Mutating a minibinder against the kinase RsbW

The starting design was a 67-residue minibinder whose three helices lay against a mostly helical face of the serine/threonine-protein kinase RsbW from Micromonosporaceae. All structures and binding outcomes here are computed predictions, with no measurements behind them.

Target sequence: MDEAEVIEVQVPVDPAYLAVLRTAAAGLATRLRFTLGEIEDLRIAVDEAAAMLIAGGGKGPSGGGIAPGAEMTCRFDVTEADVTVSVSVPGTGRLLGTDTIPWRVLNALTGTVSTRESESSTTITLVKNRTDGND

Starting binder sequence: MSAIKAFVKEAGGSLSREELIELFERMEGRLANAFRDYIQGFISREDYEARAKFYKDIIKYLEEQIQ

Here is the predicted structure of the unmutated complex.
Amino acid sequence: MDEAEVIEVQVPVDPAYLAVLRTAAAGLATRLRFTLGEIEDLRIAVDEAAAMLIAGGGKGPSGGGIAPGAEMTCRFDVTEADVTVSVSVPGTGRLLGTDTIPWRVLNALTGTVSTRESESSTTITLVKNRTDGND
Amino acid sequence: MSAIKAFVKEAGGSLSREELIELFERMEGRLANAFRDYIQGFISREDYEARAKFYKDIIKYLEEQIQ
């Protein structure tokens, strides 16, 4: 029995394609029966993470931003307990500090935000706990 | 209850005026995104109206905190 579902969306790194990521997040959240507020939380989290990566990728030593034709990957790992969202871009970049509004928003929306910078990519990972039905 | 609404209520007591203004501007941007998603066919009119109300409520609250 497969206990985790994986959905992955890959789009060009281009603000025009953020609507696709927002739509995917909302569709998934709707399928999981998230409330209206939780759907918006996830939509915002994806948007902020993607925007941070796009802006940060342009701040590295190259100064030229993310290469033309580069792609952004947004992966959702769904379990009964939570949804884990990972947004990645190629290259290394400088992410905003944890005392900034974008970071504080991400942390508030999910409760768990982490980053990983490797030689070839930068990833923001968010974990959204699924709400108990007995609130 | 959405986490963003809870954060906004808590932030009203702990964020500086400049931080509240930045949050306000970000919520206005999200309202604009909802409209754009609607006219581009990504969401229905009903979804747009629900999203718009959601963000407008937050924006109104932030305006009150910034005064």

In the binder's first helix, A3 and I4 made backbone hydrogen bonds to target D41 and rested on target L109. The second helix covered target I101, paired R26 with target E48, and paired R30 with target D47 and E48. From the third helix, R51 and Y55 met target E40. Each step mutated the incumbent, the best design so far.

The first step, E19V, R30L and Y55V, was predicted to diminish affinity greatly. No reliable pose emerged. The original side chains had formed salt bridges with target R104, D47 and E48 and a hydrogen bond with target E40. Aliphatic replacements can supply none of these, although no single mutation could be blamed.

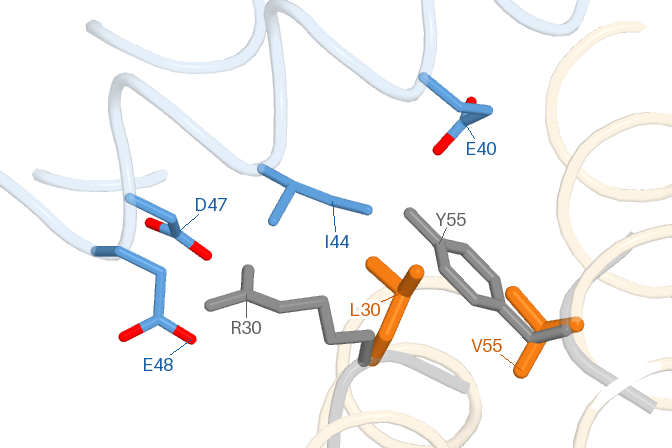
R30L and Y55V, laid onto the earlier pose near target E40, I44, D47 and E48, with old side chains gray, new ones orange and target residues blue. Only one of the repeated predictions is pictured each time, with dashes for its possible hydrogen bonds; the discussion ignores those that don't recur across predictions.

With R26S, R30Y and R51A, the binder's modelled hold on the target was about unchanged, and the incumbent stayed. Binder Y30 lay against target I44 and hydrogen-bonded to target E48, while the small S26 and A51 gave up salt bridges to target E48 and E40. Gains and losses may have cancelled.

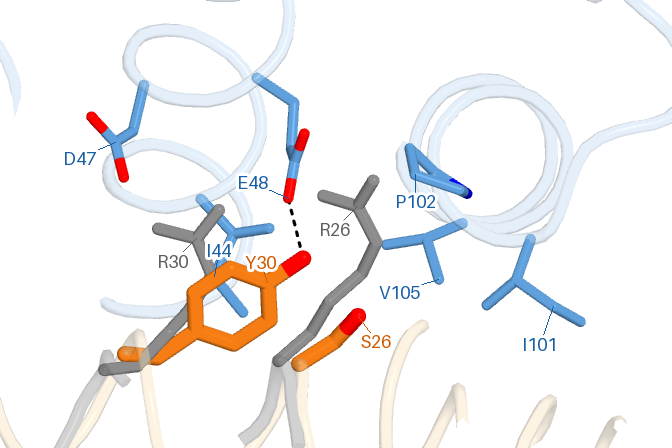
R30Y and R26S, with target I44, D47, E48, I101 and P102.

The combination of R30Y, F42Q and R51A was computed to be roughly binding-neutral and was not kept. The tyrosine and alanine behaved as before. Binder F42 had rested on target A19 and V20, whereas glutamine only grazed the surface. A new salt bridge from binder D37 to target R43 perhaps compensated.

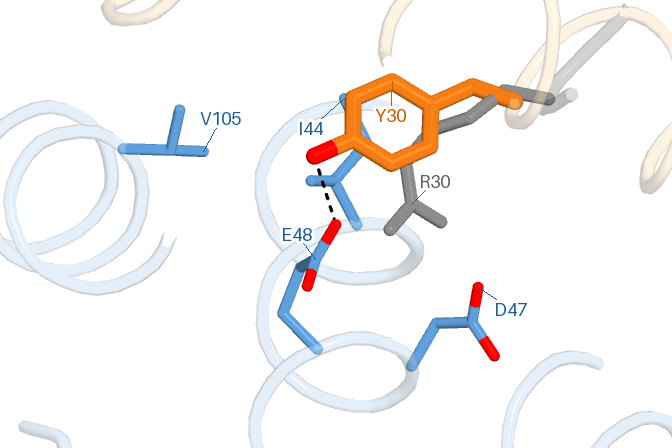
R30Y beside target I44, D47, E48 and V105.

Together, E19R, D37E and F42Y seemed to diminish predicted affinity sharply, leaving no trustworthy pose. E19R put a positive charge where glutamate had paired with target R104, a plausible cost. The subtler mutations could also have disturbed the salt bridge to target R22 or the packing on target A19 and V20.

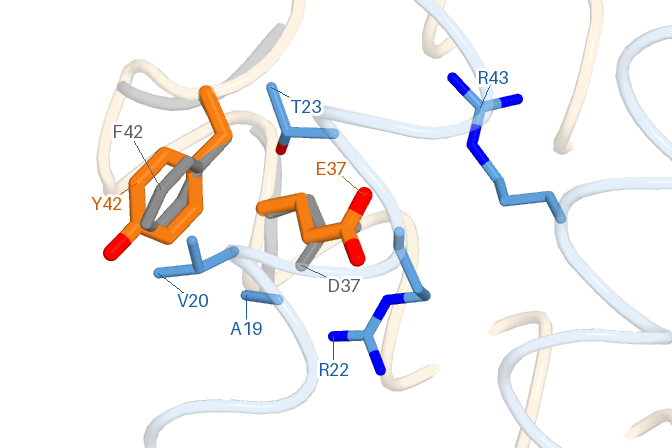
F42Y and D37E, laid onto the earlier pose near target A19, V20, R22 and R43.

The binder carrying A3M, E22M and F42V fell far short of the incumbent in predicted binding and could not be placed with confidence. Methionine may have crowded the space alanine occupied by target D41 and L109, or valine may have been too short to reach target A19 and V20. The effect of replacing binder E22, which had touched target I101, could not be separated.

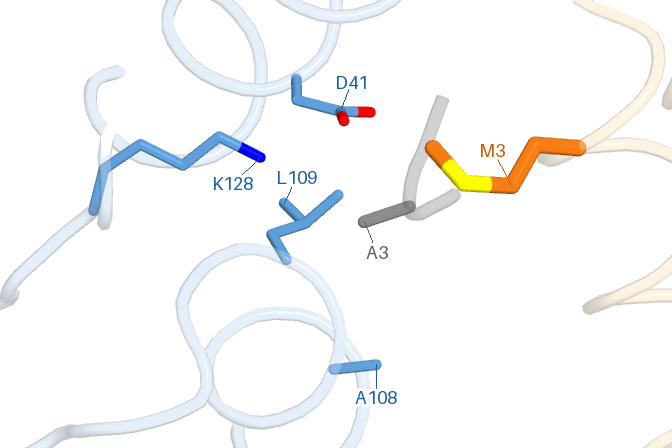
A3M, laid onto the earlier pose near target D41, A108, L109 and K128.

L23V, D37N and I43M were also predicted to cut affinity severely, with no dependable pose. Binder L23 and I43 had only brushed the target, whereas D37 had formed a salt bridge with target R22. Neutralizing that aspartate was a likely cost, though the other mutations might have altered the binder's own packing.

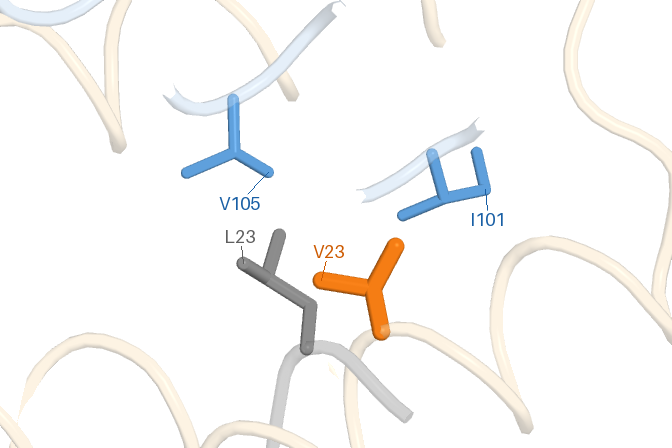
L23V beside target I101 and V105.

With R30Y alone, the modelled hold tightened, and this design became the incumbent. Tyrosine kept the packing against target I44 and E48, trading arginine's salt bridges for a hydrogen bond to E48. Binder S2 also gained a hydrogen bond to target D41. A ring tipped with a hydroxyl probably suits this junction of hydrophobic and acidic surface. In the earlier R30Y combinations, the accompanying mutations had apparently offset its benefit.

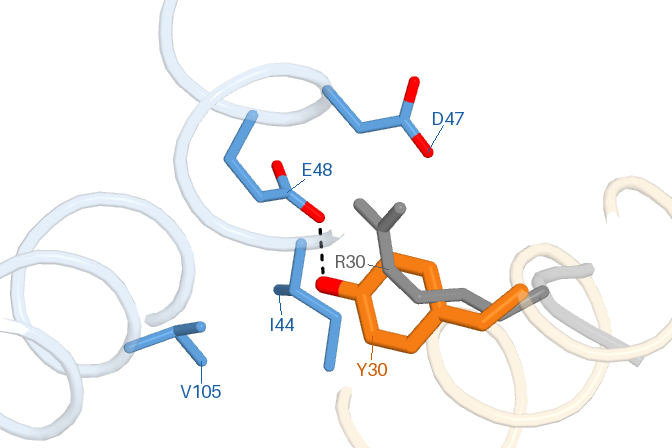
R30Y with target I44, D47, E48 and V105.

Adding A3K, I4F and G29R was a predicted loss for binding. The backbone hydrogen bonds to target D41 survived, and binder F4 extended its packing to target V105. However, binder K3 sat near the like charge of target K128, R29 found no steady partner, and binder F54 left target G37. The cost could not be assigned among them.

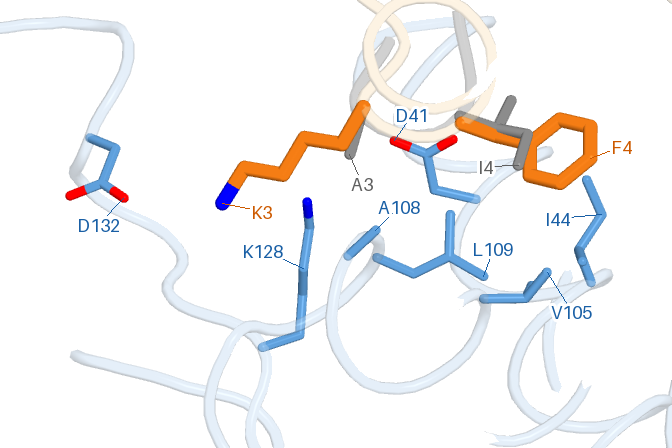
A3K and I4F, with target D41, I44, V105, L109 and K128.

The binder with E22W was expected to bind less avidly than the incumbent. Tryptophan reached target P102 as well as I101, and binder F7 and Y30 gained packing. Meanwhile, binder R26 lost touch with target P102, and binder N33 lost a hydrogen bond to target D47. The bulky ring may have displaced more useful interactions than it added.

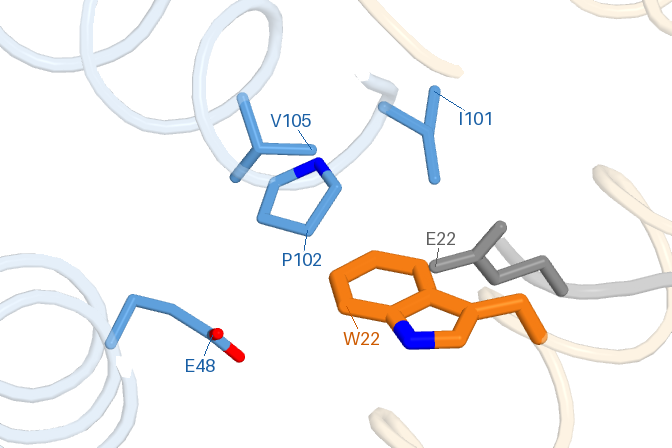
E22W near target E48, I101, P102 and V105.

Carrying only G29R, the binder underperformed the incumbent in computed binding. Neither glycine nor arginine contacted the target steadily, and binder L23 actually gained packing on target I101, so the contacts did not explain the decline.

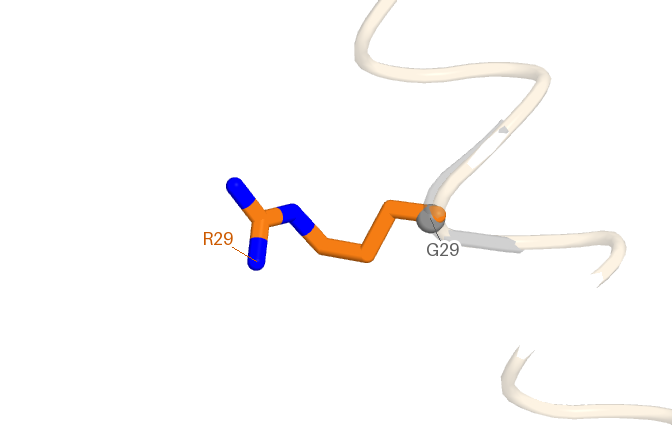
G29R, with no target residue close enough to draw.

A3I, F7L and A50V together seemed to diminish predicted affinity drastically, and no reliable pose was found. Branched isoleucine may have fitted poorly beside target D41 and L109, while leucine removed the ring that had lain on target R104 and A108. Binder A50 had only skimmed target L36, but its replacement could not be ruled out as a cause.

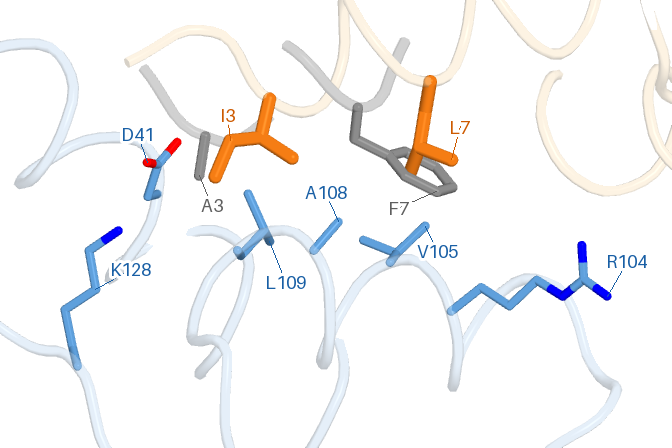
A3I and F7L, with target D41, R104, A108 and L109.

With E22V, G29R and Y55H, the predicted hold tightened, and all three joined R30Y in the incumbent. Binder V22 still touched target I101, now offering a nonpolar partner. Binder H55 preserved tyrosine's hydrogen bond to target E40 and its packing on target E40 and I44. This time, binder R29 formed salt bridges with target D47 and E48. Since G29R alone had done worse, any benefit from it presumably depended on its companions.

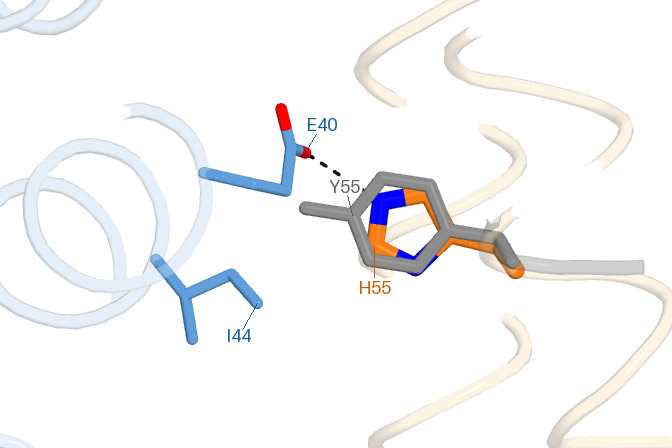
Y55H beside target E40 and I44.

The set R29N, Y30N and N33D was a large loss for computed binding. Binder N29 lacked the salt bridges to target D47 and E48, and N30 scarcely reached the surface tyrosine had covered. Binder D33 gained a salt bridge to target R22, but replaced a hydrogen bond to target D47 with a close like charge. Together, these changes probably left the acidic patch poorly matched.

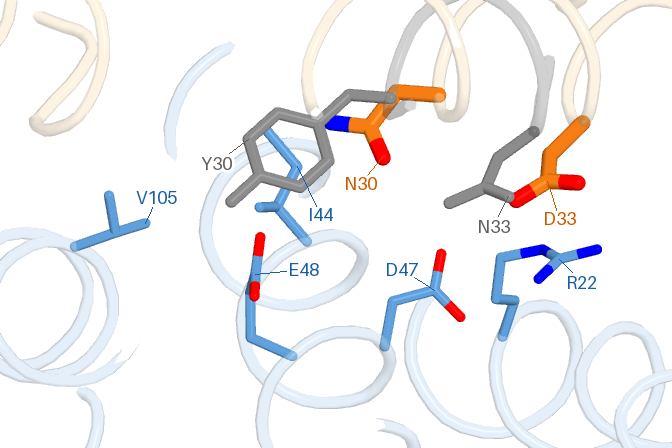
N33D and Y30N, with target R22, I44, D47 and E48.

The binder with A3K, D47L and R51A was expected to bind more avidly than the incumbent, and it took over. The binder's own D47 had made no steady contact, whereas leucine settled against hydrophobic target L36 and I39. Binder A51 touched target E40 without the old salt bridge, but removed a positive charge from beside target R22 and R43. Binder K3 again neared target K128. Binder positions 3 and 4 lost their backbone hydrogen bonds to target D41 and some packing, while M1 bonded to that aspartate instead. New hydrophobic contact and reduced repulsion plausibly outweighed the losses, though neither was isolated.

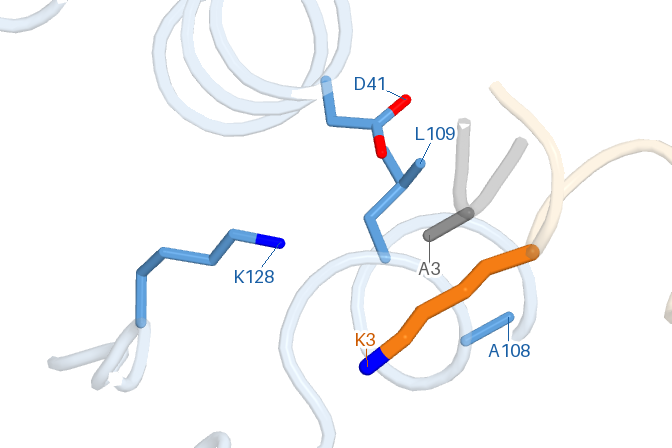
A3K near target D41, A108, L109 and K128.

The binder carrying L15M roughly matched the incumbent in predicted binding and was not adopted. Both side chains rested on target I101, suggesting that either hydrophobic residue could serve in this loop.

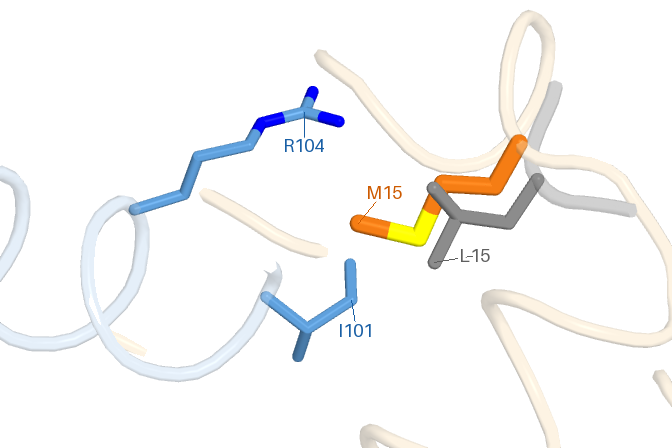
L15M beside target I101 and R104.

F35I seemed to leave modelled affinity essentially intact, so the incumbent remained. Neither residue at this second-helix position made lasting contact with the target.

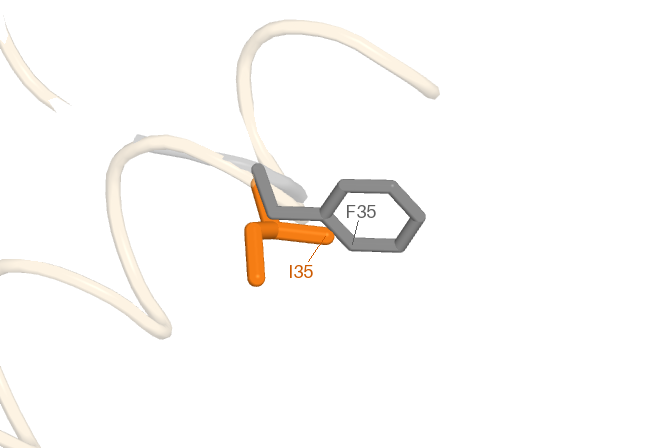
F35I, with no target residue near enough to draw.

The best design overall carried A3K, E22V, G29R, R30Y, D47L, R51A and Y55H. It was predicted to bind far better than the starting design, with a confidently modelled interface.

Final binder sequence: MSKIKAFVKEAGGSLSREELIVLFERMERYLANAFRDYIQGFISRELYEAAAKFHKDIIKYLEEQIQ

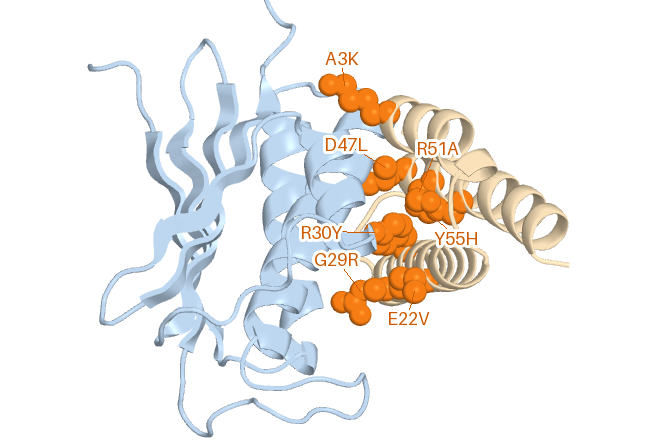
The whole final complex, with the target pale blue, the binder pale orange and side chains that differ from the start as orange spheres.

Against this target, the predictions favored a tyrosine at binder position 30, covering target I44 and V105 and hydrogen-bonding to target E48. It was the only improvement demonstrated by a lone mutation. Around it, the favored design matched charges, with binder R26 and R29 facing target E48 and D47, and binder D37 facing target R22 and R43. Arginine at 29 was favored only in combination.

Further out, the predictions favored nonpolar binder residues at 15, 22 and 23 around target I101, leucine at 47 against target L36 and I39, and a small residue at 51 with a hydrogen-bonding ring at 55 by target E40. Binder F7 and F42 stayed aromatic, against target A108 and A19 respectively. The predictions argued against tryptophan at binder position 22 and, on the weaker evidence of combined mutations, against bulky hydrophobic residues at 3, an acid at 33, losing the acids at 19 or 37, and giving up the ring at 30.